# Substitutions in a nanobody modelled against a fungal dienelactone hydrolase domain

The target was a dienelactone hydrolase domain-containing protein from the leotiomyceta fungi, possibly a single domain of it. Its binding site combined a strand and loop near the N-terminus with neighbouring helices, offering hydrophobic surface bordered by charged residues. All structures and binding effects were computational predictions, and none was measured experimentally.

Target sequence: MTAYGLVPFQLTNPPQKCYEALKPWLDDFRLDEGKDLKVGLAGFCYGGYAATKLAQGELASNGKTFIDAAFTAHPSFLQVPSDIEKIKLPYSLCVGDADFALPKKEVDKIVVAFDNLKHVRSEVVVIPGAKHGFALRYDQNDKAEQARADKAEDQVVEWFAKYLQ

Starting nanobody sequence: QVQLVESGGGLVQPGGSLRLSCVASGFTFDFYITNWFRQAPGKEREFVAGVGFTARLTYYADSVKGRFTVSRDDAKNTVYLQMNSLKPEDTGVYYCKRFDFETFSPLWGQGTQVTVSS

Folding the sequences together gives this model.
Amino acid sequence: MTAYGLVPFQLTNPPQKCYEALKPWLDDFRLDEGKDLKVGLAGFCYGGYAATKLAQGELASNGKTFIDAAFTAHPSFLQVPSDIEKIKLPYSLCVGDADFALPKKEVDKIVVAFDNLKHVRSEVVVIPGAKHGFALRYDQNDKAEQARADKAEDQVVEWFAKYLQ
Amino acid sequence: QVQLVESGGGLVQPGGSLRLSCVASGFTFDFYITNWFRQAPGKEREFVAGVGFTARLTYYADSVKGRFTVSRDDAKNTVYLQMNSLKPEDTGVYYCKRFDFETFSPLWGQGTQVTVSS
């Protein structure tokens, strides 16, 4: 089984527009180049919203799910716990506890919601001291920021190696 | 405007090597995915290899694992496909593809011909 990864970058559009704009593209991909592939989606910030919604198992035109596994880092605009409770596909989350866009109270609710996902292969990793954007936009001269970004990178690489085979 | 240009194709004997390049111009962001596809005459276009937003996220079709290596050089805005131990079955036109996040549409290069012939 061949793995294929799709990674949206940080977007300037509202998360619903990102999600809606991405779906027709994934549908065309699923009908053609991706019809026999495992598809992973990594979402960061606003892209994390789209990745989370697609991890809820929405079907493409060919009857397959749009994606097969998801990873998100410092996602924005999640409705907790409802967006998490709907997750059906393998899903890995990397968050920081110093993220203005995802306060610690919300992180705690996310951890509880993931603990309640008994039938879904999932994980949540909380990176101490990590701020919003820590996985992609960090000071390369700051060893602590580099180490946090490296942990997120290790997490996505290992997750997709496990679930896109 | 945004363009992808493949190069490095050619005629090579079985067991030989080629290195394909996919050079991008017109992009303003560093975070992108580049995938290589190939198409032989009379066959469907098929995925070969891809590299994600980090050089550590690499993906290969089973038919090329261990023989092909995809990599990226962000300073040159270039993605490479190193093809070793080439077989006649690897013959085809090789395309690179990116998703354009400004237009939410695919961007395809025009392709480079690879011919593996004894």

Residues were numbered sequentially along each chain, without an antibody numbering scheme. Each step was compared with the parent, the best design up to that point.

## Step 1: N35->R and R56->H

With N35->R and R56->H in place, the binder was predicted to underperform the parent by a wide margin. Binder N35 (CDR1) had made no stable contact, whereas R56 (CDR2) had formed salt bridges to target E153 and D154 and lain against V157. The variant could not be placed reliably. Histidine, shorter and mostly uncharged, probably could not serve this acidic patch, although the bulky R35 may also have interfered.

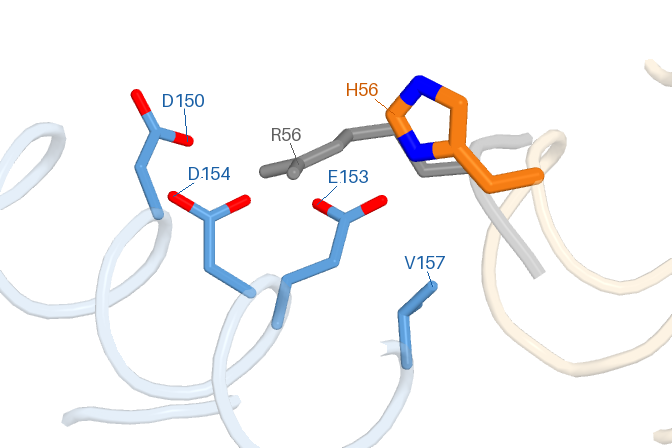
R56->H beside target E153, D154 and V157, with the old side chain gray, the new one orange and target residues blue. Dashes in these pictures mark polar contacts in a single prediction; the description keeps to bonds found in a majority of the models.

## Step 2: F31->Y and T34->D

The CDR1 pair F31->Y and T34->D improved predicted binding. Binder F31 had rested on target L136; tyrosine kept an aromatic ring there and also reached target P8. Position 34 made no lasting contact before or after. The pose shifted, and binder F101 gained target L6 and W25, so the benefit may have come partly from repositioning. Both substitutions were carried forward.

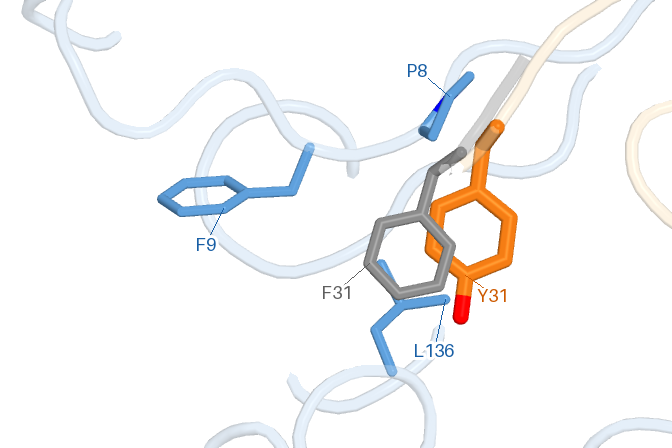
F31->Y with target P8, F9 and L136.

## Step 3: F101->M, F104->I and P106->S

Compared with the parent, F101->M, F104->I and P106->S in CDR3 were predicted to enhance affinity. Binder F101 had covered target L6, V7, P8 and W25, while methionine lay along G5, L6 and V7. Binder I104 kept target A21 and L22 and exchanged Q10 for L6. Binder S106 hydrogen-bonded to target W25, where the parent's proline had made no steady contact.

The pose shifted again. Binder N35 traded a hydrogen bond to target E33 for one to Y4, binder Y31 bonded to the backbone of target L136, and framework E44 paired with target K35. Slimmer side chains plausibly let the loop settle differently. All three substitutions entered the parent.

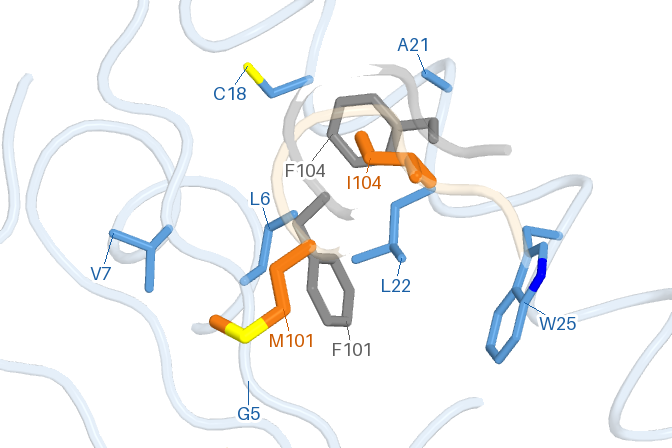
F104->I and F101->M with target G5, L6, V7, A21, L22 and W25.

## Step 4: N35->D, G52->Q and Y59->L

The model suggested that N35->D, G52->Q and Y59->L left affinity much lower. Binder D35 lost the hydrogen bond to target Y4. In CDR2, Y59 had spanned target M1, T2, A3 and L164, but leucine reached only M1. Binder Q52 bonded to the backbone of target A3, which glycine had merely grazed, yet this apparently did not offset the losses, which included binder R56's packing on target V157.

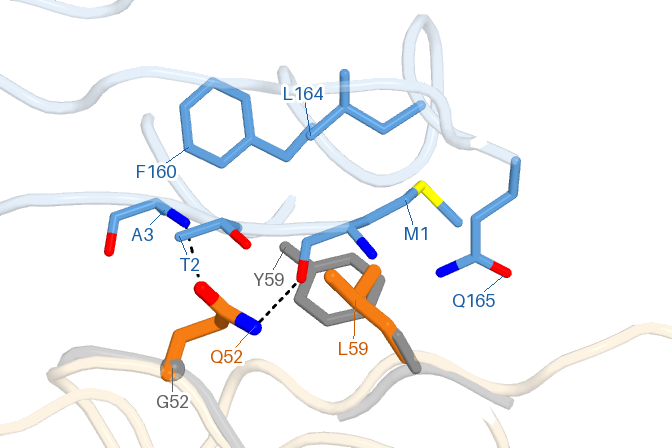
Y59->L and G52->Q with target M1, T2, A3 and L164.

## Step 5: N35->D and S105->M

In the variant with N35->D and S105->M, the modelled interaction was weakened. This time binder D35 retained the hydrogen bond to target Y4. Binder S105 had brushed target W25, and methionine found no partner. Binder S106 lost its packing on target W25, although I104 gained some, and framework R45 lost a salt bridge to target D32. A negative charge near target E33 may also have been unfavorable.

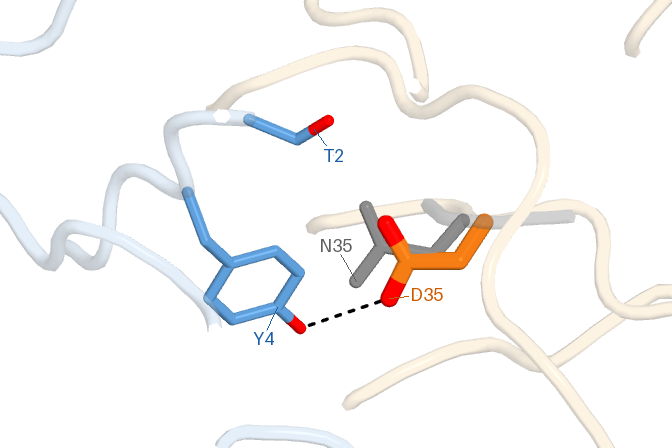
N35->D with target T2 and Y4.

## Step 6: L57->V and M101->F

With L57->V and M101->F made, binding was expected to be far poorer. Binder L57 (CDR2) had packed against target V157 and F160; the shorter valine reached neither. Binder F101 kept methionine's contacts and added target P8, but the pose shifted and the links to target L136, Y4 and K35 gained in step 3 disappeared. This suggested that the residue at 101 influenced the whole pose, though the loss at 57 could have contributed.

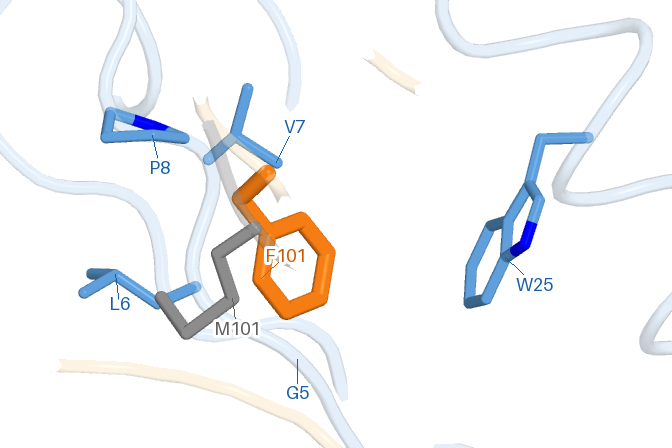
M101->F with target G5, L6, V7 and P8.

## Step 7: Y31->Q and Y59->W

Carrying Y31->Q and Y59->W, the binder was predicted to underperform the parent. Binder Y31 had both packed on target L136 and bonded to its backbone, whereas glutamine, lacking the ring, only skimmed P8 and L136. Binder W59 contacted target A3 and G5 but gave up M1, T2 and L164. Binder F29 also lost target F9.

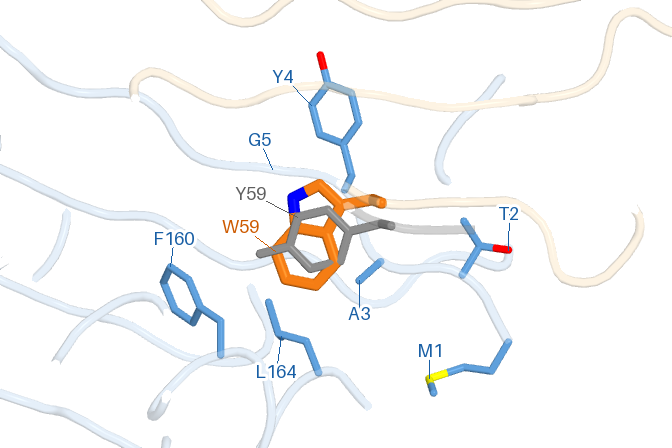
Y59->W with target M1, T2, A3, G5 and L164.

## Step 8: Y31->L, N35->F and T54->S

The combination of Y31->L, N35->F and T54->S severely impaired predicted binding, and no dependable pose emerged. The three original residues had hydrogen-bonded to target L136, Y4 and E153, respectively. Leucine and phenylalanine side chains cannot form such bonds, and serine kept the hydroxyl but lacked threonine's methyl group for packing. Their separate effects were unresolved.

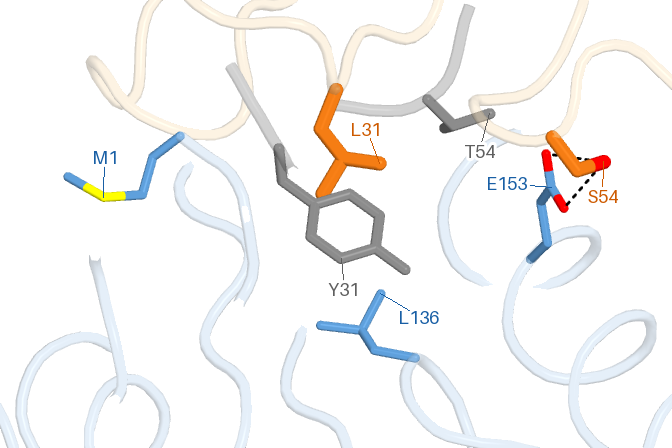
Y31->L and T54->S with target L136 and E153.

## Step 9: N35->R and K97->N

Relative to the parent, N35->R and K97->N were predicted to reduce affinity. Binder K97 (CDR3) had formed a salt bridge with target E33, and asparagine made no stable contact. Binder R35 took over that bridge in place of the bond to target Y4. The pose shifted, and framework contacts with target K35 and L37 were lost. Supplying the charge from another position therefore seemed an inadequate replacement.

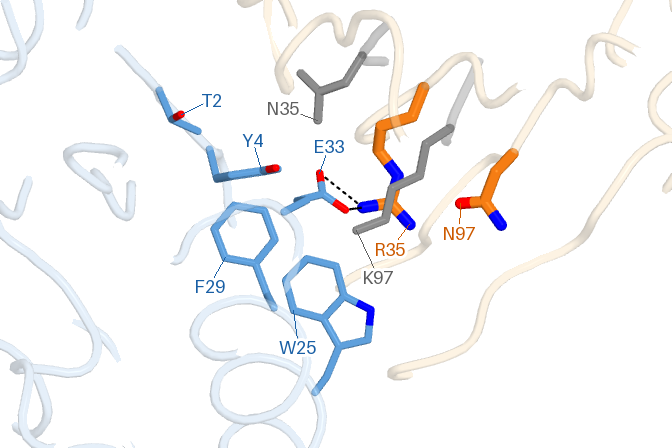
N35->R and K97->N with target Y4 and E33.

## Step 10: R56->Y, K97->Y and F99->V

It appeared from the prediction that R56->Y, K97->Y and F99->V left affinity far lower. No reliable complex was obtained. The tyrosines removed the positive charges facing target E153, D154 and E33, and valine was probably too small to replace binder F99 (CDR3) against the rings of target Y4 and W25.

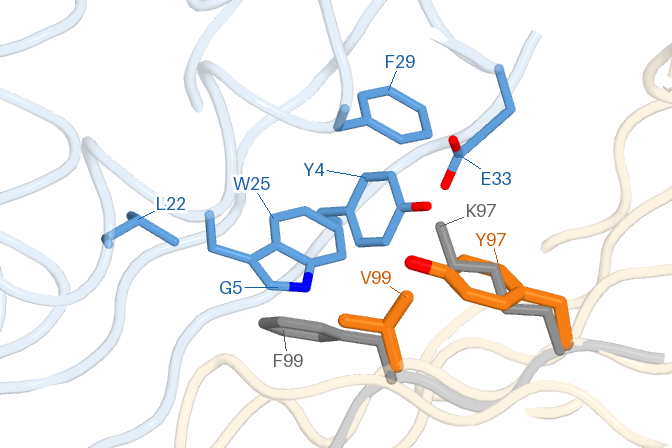
F99->V and K97->Y, with the variant laid onto the parent's pose, beside target Y4, W25 and E33.

## Step 11: F29->L, I33->S and F53->G

In the F29->L, I33->S and F53->G variant, the computed interaction was greatly weakened, leaving the pose uncertain. In CDR1, F29 had lain on target V7 and F9, and I33 on target Y4 and G5. Binder F53 (CDR2) had filled a hydrophobic patch formed by target A42, F44 and V156. All three side chains shrank, and emptying that patch with glycine was a plausible major cost.

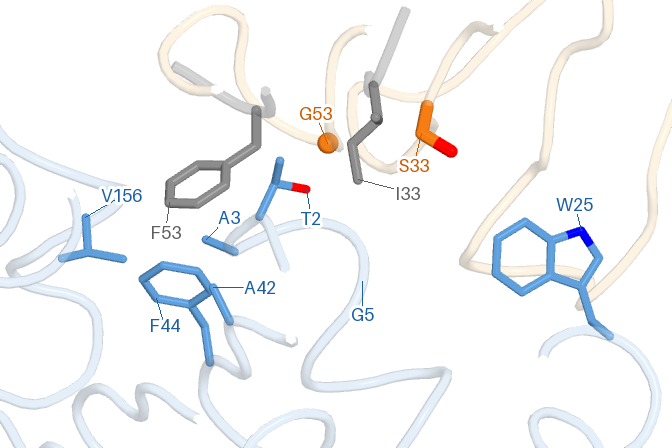
F53->G and I33->S with target G5, A42, F44 and V156.

## Step 12: R56->T, E102->M and S106->A

When R56->T, E102->M and S106->A were made, expected binding was much poorer, and the model found no convincing placement. Threonine could not reproduce the salt bridges from binder R56 to target E153 and D154, and alanine lacked the hydroxyl that had engaged target W25. Binder E102 (CDR3) had made only marginal contact with target Q10, so its replacement was a less obvious cause.

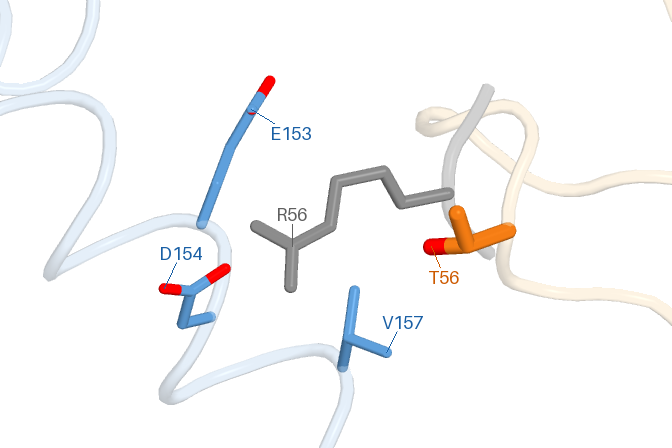
R56->T with target E153, D154 and V157.

## Step 13: Y59->P, I104->L and S106->A

With Y59->P, I104->L and S106->A in place, the binder fell behind the parent in the prediction. Binder P59 kept target M1 and T2 and gained Y4, but lost A3 and L164. Binder L104, differently branched from isoleucine, held target A21 and L22 but not L6. Binder A106 lost the hydrogen bond to target W25, and N35 lost its bond to target Y4. Several small losses may have accumulated.

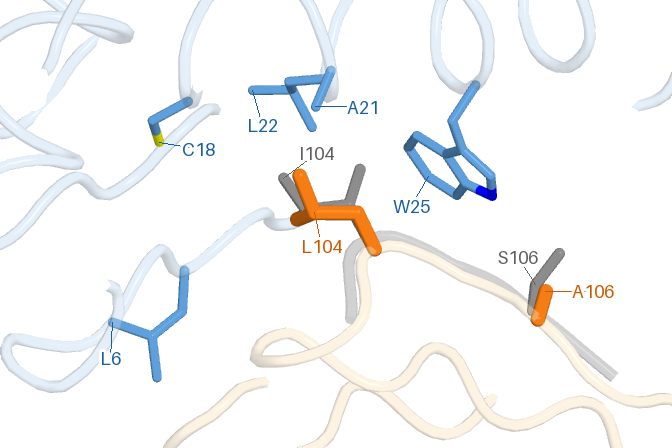
I104->L and S106->A with target L6, A21, L22 and W25.

## Step 14: I33->Y, L57->S and I104->Y

Together, I33->Y, L57->S and I104->Y sharply impaired modelled binding, and the pose could not be established. The tyrosines may have crowded the spaces that the isoleucines had occupied, against target Y4 and G5 and among target L6, A21 and L22. Serine offered little to the nonpolar target V157 and F160 that binder L57 had covered.

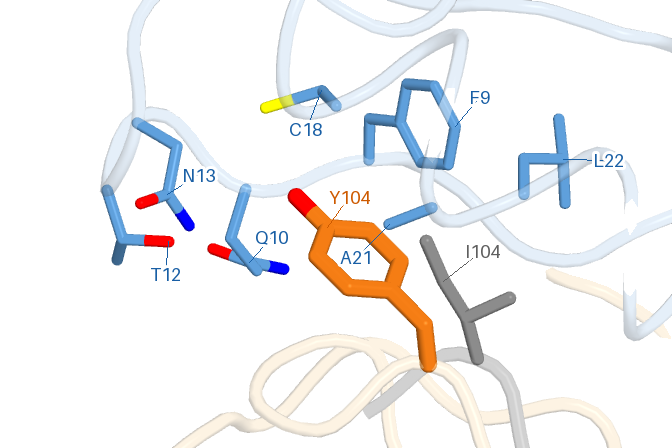
I104->Y with target F9, C18, A21 and L22.

## Step 15: N35->H and S105->M

Compared with the parent, N35->H and S105->M were predicted to reduce affinity greatly. Binder H35 lay against target F29 instead of bonding to Y4, and binder M105 again made no lasting contact. The pose shifted, separating binder I33 from target Y4 and binder E44 from target K35. Because step 5 shared S105->M and lost less, histidine seemed to be tolerated less well than aspartate at 35.

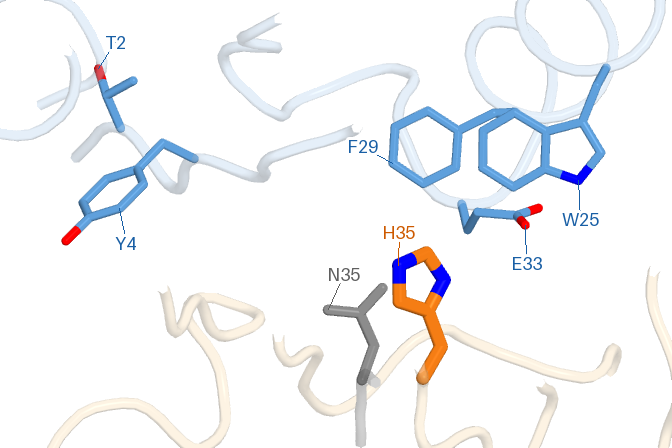
N35->H with target Y4, W25 and F29.

## Step 16: F29->S, Y59->W and S105->T

It seemed that F29->S, Y59->W and S105->T left predicted affinity about where it was, and the parent was retained. Binder S29 lost target V7 and F9, binder W59 covered target T2, A3 and Y4, and binder T105 grazed target W25 as serine had. The links from binder N35 to target Y4 and from R45 to target D32 also disappeared. The contacts did not explain why these losses were tolerated, but the result pointed toward Y31->Q as the likelier liability in step 7.

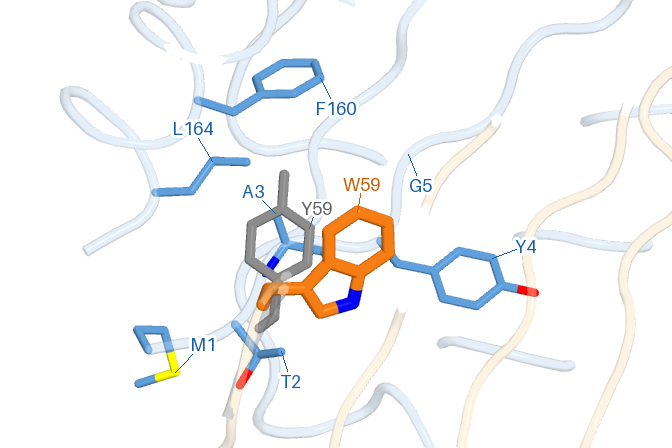
Y59->W with target M1, T2, A3, Y4 and L164.

## Step 17: D30->N and I33->T

In the variant with D30->N and I33->T, the predicted interaction was strengthened. Position 30 (CDR1) made no stable contact as either residue. Binder I33 had packed on target Y4 and G5; threonine kept Y4 and added a hydrogen bond to the backbone of target A3. Binder M101 also gained target F44. A branched side chain with a hydroxyl plausibly suited this strand, although removing the charge at 30 may have helped too. Both substitutions were kept.

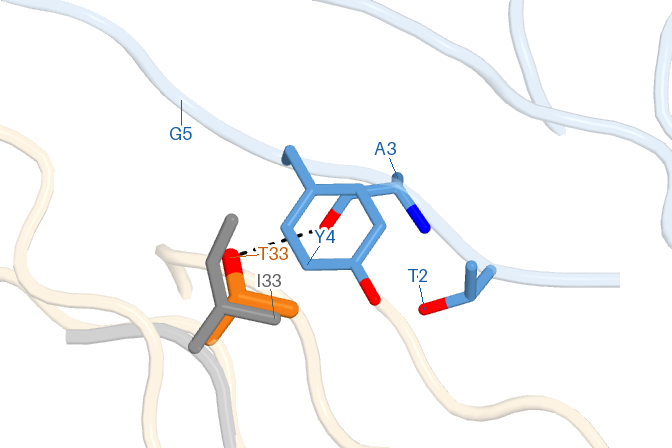
I33->T with target A3, Y4 and G5.

## Final design

The step 17 design was the best overall, with a confidently modelled interface and far better predicted binding than the start. It carried D30->N, F31->Y, I33->T, T34->D, F101->M, F104->I and P106->S.

Final nanobody sequence: QVQLVESGGGLVQPGGSLRLSCVASGFTFNYYTDNWFRQAPGKEREFVAGVGFTARLTYYADSVKGRFTVSRDDAKNTVYLQMNSLKPEDTGVYYCKRFDMETISSLWGQGTQVTVSS

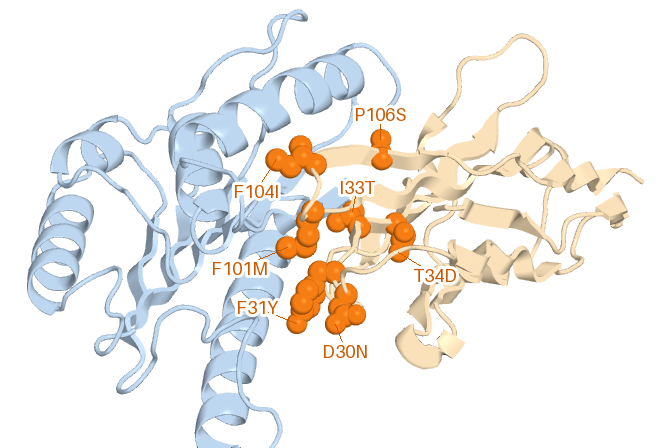
The final complex, with the target pale blue, the binder pale orange and side chains that differ from the start as orange spheres.

## What the predictions favored

No substitution was tested alone, so these preferences were inferences. Along the target's N-terminal strand, the predictions favored compact hydrogen-bonding residues, with binder T33 at the backbone of target A3 and binder N35 at target T2 and Y4. An aromatic residue at binder 59 suited the start of that strand.

The hydrophobic surfaces favored side chains of matching size: binder F53 against target A42, F44 and V156, L57 against target V157 and F160, and F99 against target Y4 and W25. Aliphatic M101 and I104 suited the region around target L6, while binder Y31 and S106 served target L136 and W25. Binder R56 and K97 supplied positive charge to target E153, D154 and E33, aided by a hydrogen bond from binder T54 to target E153.

The predictions disfavored variants that replaced binder N35, R56 or K97, shortened F53, L57 or F99, removed the ring at 31 or the hydroxyl at 106, or introduced aromatic bulk at 33, 101 or 104.